# Tuning a minibinder against a RiboL-PSP-HEPN domain-containing protein

The target is a RiboL-PSP-HEPN domain-containing protein from unclassified Anaerolineae.

Target sequence: MSDNQDNSAQMYKKLIRFFLEREIASFYEFLKTLDEGLSIRRQELSANIDIASSKLDGIDKNDERRKELINLMVEAEQVKGFTNLLRQSFLTSLYSFMELWLVRECHLDSKRRDGGESYKSTKGKGIEKVKKYFSSIMASDYPFGSSQDWLWIKNFQLLRDCIIHRQGSLTGFSDFEIDSTLVKFIDRENGLSLFGIDNKQVFIEYEFCLKALQTVHRFMLALFAL

Starting binder: MKTKEEVIEETRKMLEEEGVDEELIEELLDLLEALIEMAARMGNPDIFKDLPEAIEGIAEEASSPEDRENILKVGKVLEEAKKEVEKVLES

Modelled complex:
């Protein structure tokens, strides 16, 4: 009985590893394609802005060429905003992917142990519930208590919440206090910055998206002992 | 056109016909459902394209001929599920 259970668990882990790696590879390819397309468009606009700007030397105000330059600059700002929205979507999709896998693994592990009762009775939601469940059944707090990746993922969750509930804005509906943990994370993290009116909108660079993907990938491999 | 739920139920029946252990059936069906949901959300209909290579790799690592046979049975059923999943994702 226990030998058959061990063999089934090993086949299941290998299938999980295979599909996990395929989904992670899909995220890497999506991020690469997004960045390449956005870089091409930004370079085109920059070149067109330079050309339009060079046509203005010695030209009086109210010229149609000035209107052309202004239109290009508006388009460049729109591309910047669109880029940020796409990166926000990438990050929320990545977080949801991680949460789904972690929660389903807890559910399945609990079913094998006691018909699902231990996970059902674990308090909390989302990845906090996942942490509590695994901490209760493992002999060590790895990867949660001893991993910088877990601490980083907790900050990533705050950013994801800001994206989903506030579209990446630090200004709240009721002007409530901005979460100081999220602000400190944005200040310290390469690839995050603030922009827009009053510097309250989170701007996301490619480097942050890549770090998030690498961190999620590494954490999930560690948790599933892959 | 079949629904996600119909694909999962048909896959359950095929795994039962192959004699796959009931506990493994539940694990495989939960995995299949998760993969369908992720593929639909991510727009990646090719989630199963390397499945034959994965099954062969796992089978090569099997510790016994019985384990190898069970792995290949599961792989056969998942290949049939792949055909139906691709149809679901295209609709």
């Amino acid at each position: 009985m226990s030998d058959n259970q061990d063999n089934s668990a090993q086949m299941y882990k290998k299938l999980i590893r295979f599909f996990l790696e395929r989904e992670i590879a899909s995220f890497y390819e999506f991020l690469k394609t997004l960045d390449e397309g956005l870089s091409i468009r930004r370079q085109e606009l920059s070149a067109n802005i330079d050309i339009a700007s060079s046509k203005l030397d010695g030209i009086d105000k109210n010229d149609e060429r000035r209107k052309e330059l202004i239109n290009l600059m508006v388009e460049a700002e729109q591309v910047k905003g669109f880029t940020n929205l796409l990166r926000q979507s990438f990050l929320t999709s990545l977080y949801s992917f991680m949460e789904l896998w972690l929660v389903r693994e807890c559910h399945l592990d609990s079913k094998r142990r006691d018909g699902g009762e231990s996970y059902k009775s674990t308090k909390g939601k989302g990845i906090e519930k996942v942490k509590k469940y695994f901490s209760s059944i493992m002999a060590s707090d790895y990867p949660f208590g001893s991993s910088q990746d877990w601490l980083w993922i907790k900050n990533f969750q705050l950013l994801r919440d800001c994206i989903i509930h506030r579209q990446g804005s630090l200004t709240g509906f009721s002007d409530f206090e901005i979460d100081s943990t999220l602000v400190k994370f944005i200040d310290r993290e390469n690839g995050l910055s603030l922009f827009g009116i009053d510097n309250k909108q989170v701007f996301i660079e490619y480097e942050f998206c890549l770090k998030a993907l690498q961190t999620v990938h590494r954490f999930m491999l560690a948790l599933f002992a892959l | 056109m079949k629904t996600k739920e119909e694909v999962i139920e048909e896959t359950r029946k095929m795994l039962e016909e192959e004699g796959v252990d009931e506990e493994l059936i539940e694990e495989l069906l939960d995995l299949l459902e998760a993969l369908i949901e992720m593929a639909a959300r991510m727009g990646n209909p090719d989630i199963f394209k390397d499945l034959p290579e994965a099954i062969e790799g796992i089978a090569e690592e099997a510790s016994s001929p019985e384990d190898r046979e069970n792995i290949l049975k599961v792989g056969k059923v998942l290949e049939e599920a792949k055909k139906e999943v691709e149809k679901v994702l295209e609709s």

All structures and binding changes here are computed predictions, with no measurement to confirm them.

## The contact faces of binder helices 2 and 3

Binding with L51Y/I58M is predicted to worsen sharply. In the starting binder, helix 3 residue L51 only grazes target F18 and F19, while I58 rests against target K14 and L15. The mutant cannot be placed reliably on the target, so there are no new contacts to inspect. Burying a tyrosine hydroxyl could be costly, as could trading isoleucine for a more flexible methionine. The starting design remains the current lead.

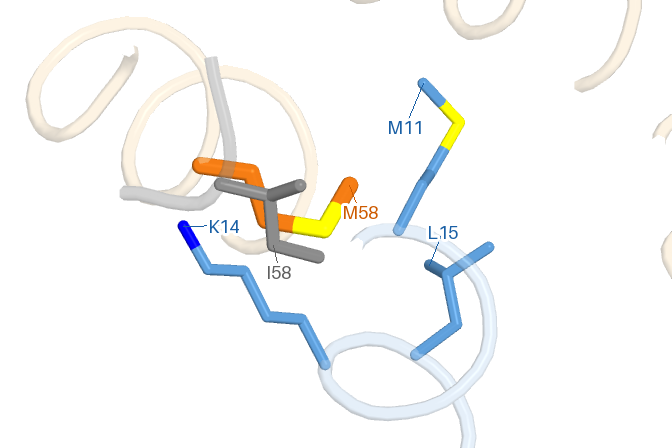
Binder mutation I58M beside target M11, K14 and L15, with the old side chain gray, the new one orange and target residues blue. These views use one predicted model apiece and draw its polar contacts as dashes; only those that persist from model to model count as bonds in the text.

D30Q/A34W has essentially no effect on predicted binding. On helix 2, Q30 keeps the aspartate's contact with target L108 but loses its salt bridge to K111. W34 reaches target L100 and W101 as well as R104, which the alanine already touches. Meanwhile, binder E37 loses its salt bridge to target R104. The added packing may simply offset the lost charge pairs, and neither mutation is kept.

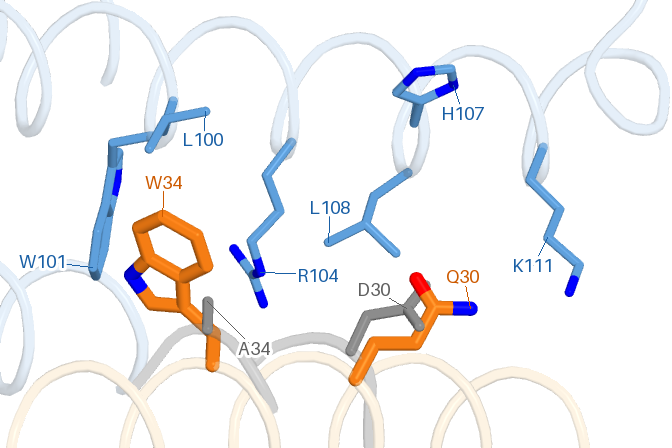
Binder mutations D30Q/A34W with target L100, W101, R104, L108 and K111.

For M38V/I55Y/D67W, the predicted call is much reduced binding. In the current lead, M38 lies against target F97, L100 and W101, I55 just brushes target L15, and D67 hydrogen-bonds to target N7. No dependable bound structure emerges for the mutant. Valine may be too short to replace methionine's packing, or one of the new aromatics may not fit, but their effects cannot be separated.

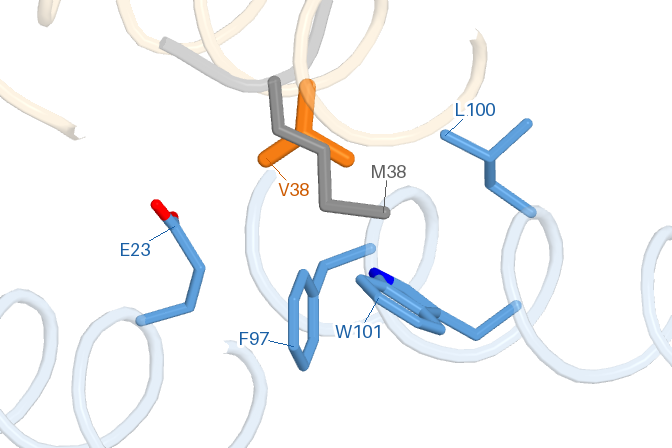
Binder mutation M38V among target E23, F97, L100 and W101.

Predicted affinity after E27D/D30Y/L51Y stands below that of the current lead. Binder E27 and D30 normally form salt bridges with target R112 and K111, respectively, and both touch target L108. Aspartate shortens the first acid's reach and tyrosine removes the second charge, which plausibly weakens this patch. L51Y, near target F18 and F19, is again a suspect too. With the mutant's placement uncertain, the cause stays open.

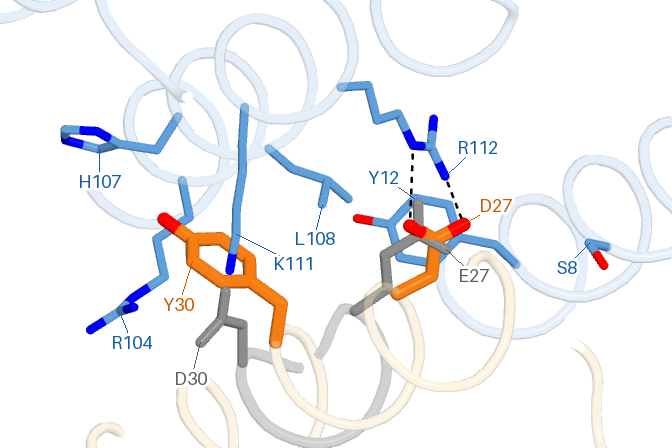
Binder mutations E27D/D30Y near target Y12, L108, K111 and R112.

Relative to the current lead, M38T/I47V/A54F makes the modelled interaction stronger. Where binder A54 touches only target F18, F54 spreads across K14, L15 and F18. T38 gives up methionine's contacts with target L100 and W101, keeps F97 and gains a hydrogen bond to E23. In the binder's loop, V47 settles against target E23, which I47 only skims.

The larger ring probably buries more nonpolar surface, and the threonine hydroxyl suits a neighboring carboxylate, though no single mutation can take the credit. All three carry forward in the new lead.

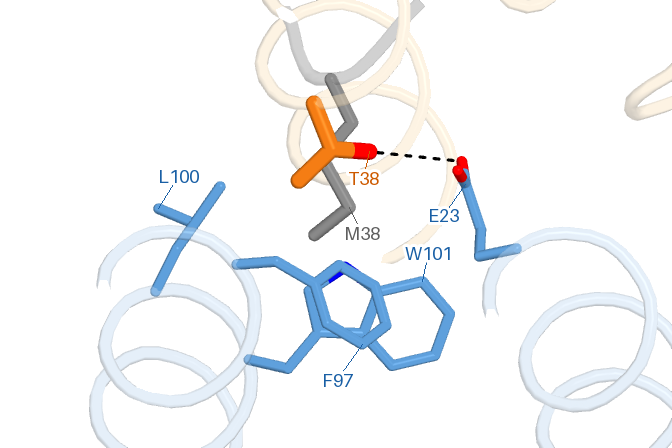
Binder mutation M38T with target E23, F97, L100 and W101.

Binding with E26R/E27L/T38A worsens greatly in the prediction. In the current lead, E26 and E27 pair with target K111 and R112, and T38 hydrogen-bonds to target E23. The mutations remove the groups behind all these interactions and put a positive arginine near the target's lysine. That loss of polar complementarity is a reasonable explanation, although there is no trustworthy mutant complex to check it against.

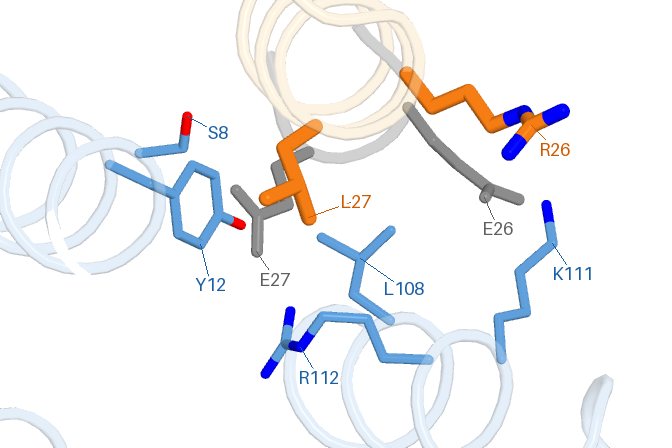
Binder mutations E26R/E27L near target Y12, L108, K111 and R112.

M42K/N44L/F54I weakens predicted binding severely. Binder M42 sits against target F27 and F30, N44 lightly touches target R22, E23 and S26, and F54 covers target K14, L15 and F18. The mutant's binding mode is unresolved. A charged lysine is probably a poor partner for two phenylalanines, and isoleucine may not span the surface that the ring covers. The current lead is unchanged.

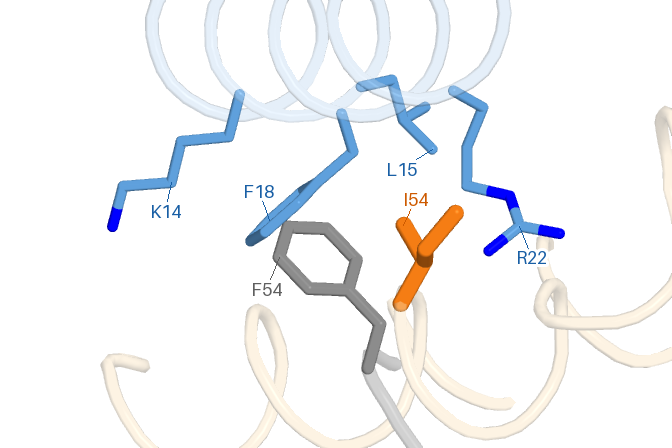
Binder mutation F54I facing target K14, L15, F18 and R22.

## The interface ends near target N7 and F27

For D67Y, the predicted call is enhanced binding. On binder helix 4, the aspartate touches and hydrogen-bonds to target N7. Tyrosine still touches N7, extends onto target M11 and hydrogen-bonds to that residue's backbone. Binder L24 also regains contact with M11, while the salt bridge from binder E61 to target K14 disappears.

Because the mutation comes alone, the gain belongs to it, probably because tyrosine offers both a ring for the methionine and a hydroxyl for hydrogen bonding. D67Y joins the current lead.

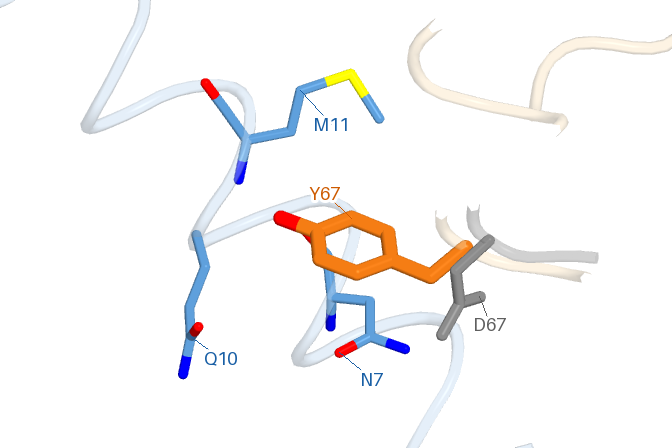
Binder mutation D67Y beside target N7, Q10 and M11.

Computed affinity after M42V/Y67G stands about level with that of the current lead. V42 keeps contact with target F27 but loses F30. G67 loses target M11 and hardly reaches N7. Elsewhere, binder E37 forms a salt bridge with target R104, and binder V47 meets target F19.

Those gains might compensate, but the contacts do not really explain why removing the tyrosine costs so little. Y67 looks helpful without being indispensable. The current lead keeps M42 and Y67.

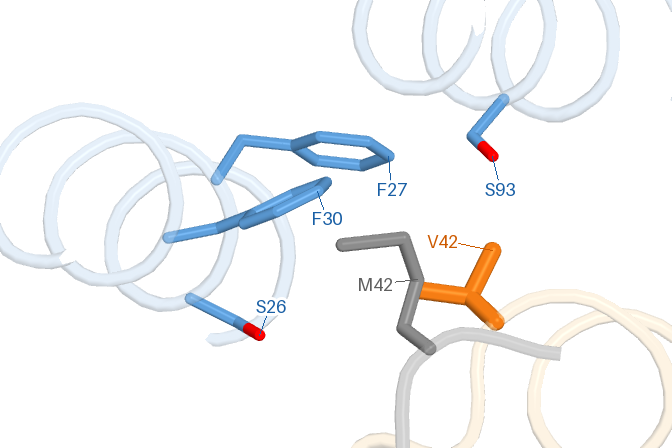
Binder mutation M42V near target S26, F27, F30 and S93.

## The hydrophobic core and its flanks

Relative to the current lead, E26S/L31A makes the predicted interaction far weaker. By now, binder E26 has only a glancing contact with target L108, whereas L31 nestles among target Y12, L15, I16, F19 and W101. The mutant has no reliable docked arrangement. Alanine would leave a hollow in this hydrophobic cluster, making L31A the likelier cause, though it is not tested alone.

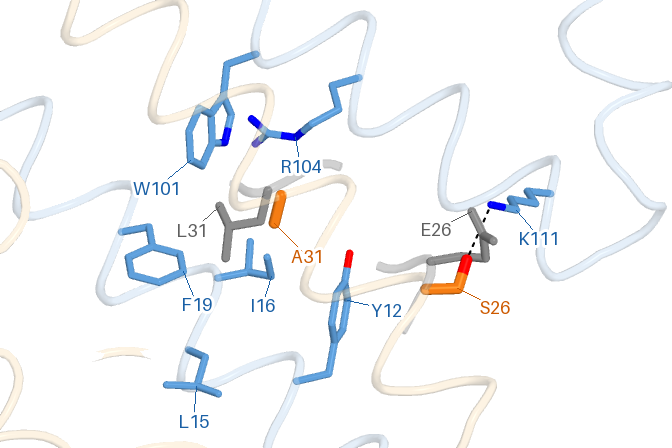
Binder mutations E26S/L31A with target Y12, L15, I16, F19, W101 and K111.

Binding with E37Y/M42W/F54D is expected to worsen drastically. In the current lead, E37 is only just in reach of target L100, M42 meets target F27 and F30, and F54 lies over target K14, L15 and F18. Where the replacements sit is uncertain. Aspartate would remove the ring's packing and bring a charge to a largely nonpolar patch, even with K14 nearby. The two bulkier residues on helix 2 could also cause crowding.

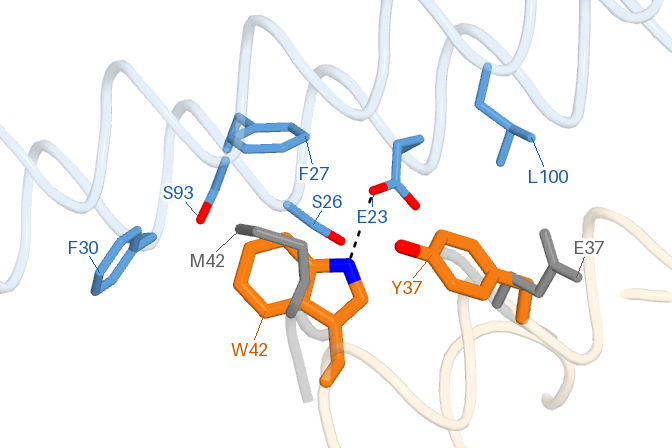
Binder mutations E37Y/M42W near target E23, F27, F30, S93 and L100.

F48V/K49G weakens modelled binding by a wide margin. In the binder's loop, F48 leans on target F19, and K49 lies against target R22 despite their shared positive charge. Removing that repulsion might seem useful, yet the mutant finds no convincing position. Valine may lose the aromatic packing, and glycine may loosen the loop.

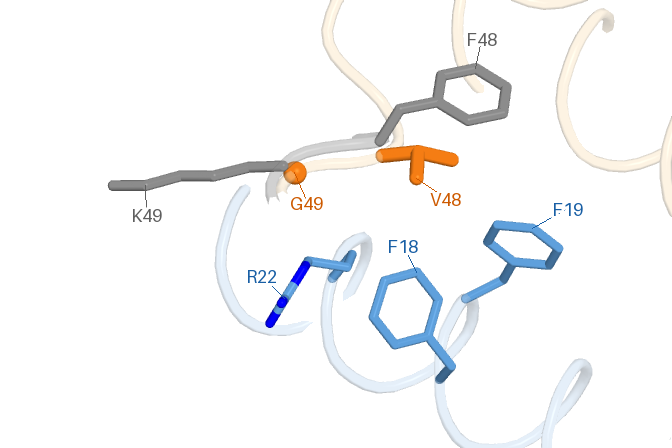
Binder mutations F48V/K49G beside target F18, F19 and R22.

For L31F, the prediction is greatly reduced binding. F31 retains the leucine's contacts with target Y12, I16, F19 and W101 but loses L15. Farther along helix 2, binder A34 and T38 lose their packing against target W101 and E23, respectively. This suggests that the rigid ring fits the pocket poorly and nudges the helix out of place. Together with the alanine design, it points to a site that prefers leucine's size and shape, and L31 stays.

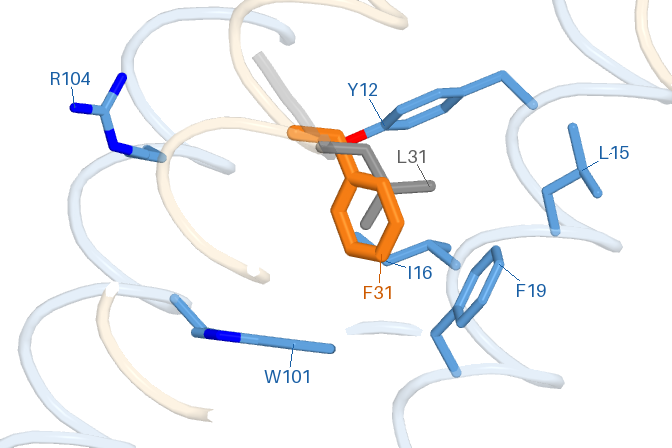
Binder mutation L31F among target Y12, L15, I16, F19 and W101.

## The surface around target M11 and L15

Predicted affinity after Y67R/L78E stands far below that of the current lead. On binder helix 4, Y67 engages target N7 and M11, and L78 touches target L15. The mutant's contacts cannot be assigned with confidence. Since glycine is tolerated at position 67 alongside M42V, losing the tyrosine seems an incomplete explanation. A glutamate against target L15 is a plausible problem, although the arginine may carry its own penalty.

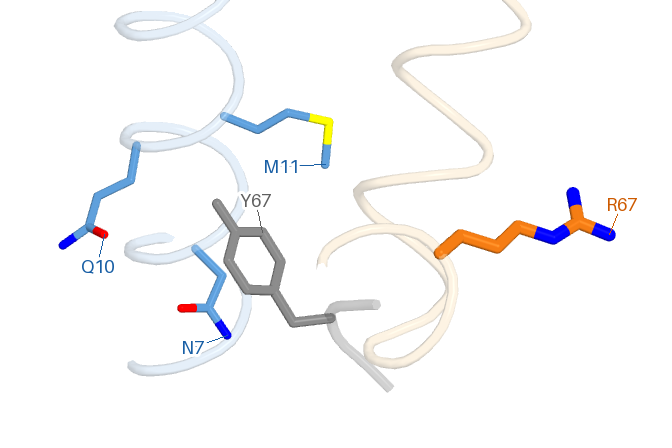
Binder mutation Y67R, laid onto the earlier design's pose, with target N7, Q10 and M11.

Relative to the current lead, L24F/L51F makes the computed interaction stronger. F24 keeps the leucine's contacts with target S8 and M11 and adds Y12. F51 likewise keeps target F18 and F19 and adds L15. The backbone of binder K49 also recovers a hydrogen bond to target R22.

Both rings appear to extend existing hydrophobic patches, though their individual contributions are unknown. The contrast with the two L51Y designs hints that position 51 accepts a ring but dislikes a hydroxyl, with the caveat that both of those carry other mutations. L24F and L51F are kept.

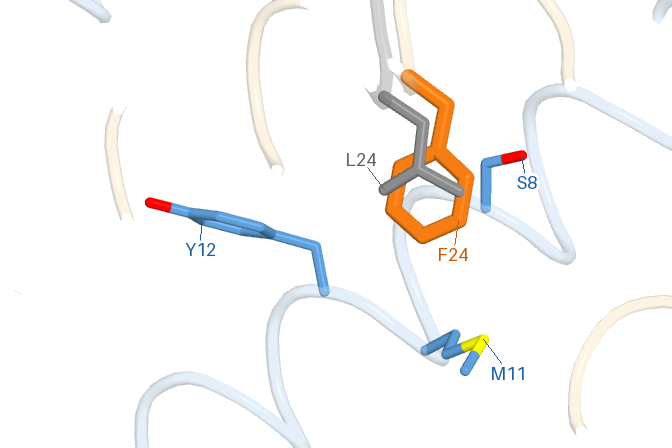
Binder mutation L24F beside target S8, M11 and Y12.

## The whole interface

The best design overall is L24F/M38T/I47V/L51F/A54F/D67Y. It is predicted to bind far better than the start, and its interface is modelled with confidence.

Final binder: MKTKEEVIEETRKMLEEEGVDEEFIEELLDLLEALIETAARMGNPDVFKDFPEFIEGIAEEASSPEYRENILKVGKVLEEAKKEVEKVLES

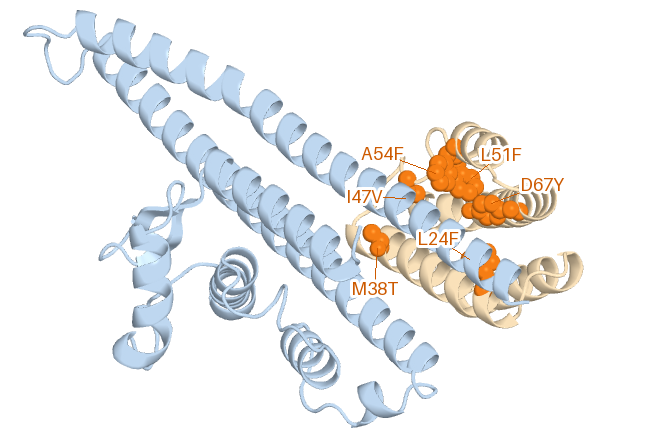
The whole final complex, with the target pale blue, the binder pale orange and side chains that differ from the start as orange spheres.

The predictions favor a hydrophobic center with leucine at binder position 31, fitted against target L15, F19 and W101. Around it, they favor phenylalanines at binder positions 48, 51 and 54, covering the target helix from K14 to F19. Binder F24 and Y67 extend that coverage around target M11, and binder L78 supplies a nonpolar partner for target L15. Of these preferences, only those at 31 and 67 have support from single mutations.

Toward the edges, the favored designs keep binder E27 paired with target R112, a small hydroxyl-bearing T38 near target E23 and W101, and a moderately sized hydrophobic residue at 42 against target F27. In the final model, T38 hydrogen-bonds to target W101, and binder N44 to target E23, S26 and the backbone of R22.

The clearest thing to avoid is phenylalanine at binder position 31. With less certainty, because the mutations come in groups, the predictions also disfavor shrinking L31 or F48, placing tyrosine at 51, stripping the acids that face target K111 and R112, and putting charges at the nonpolar binder positions 42, 54 and 78.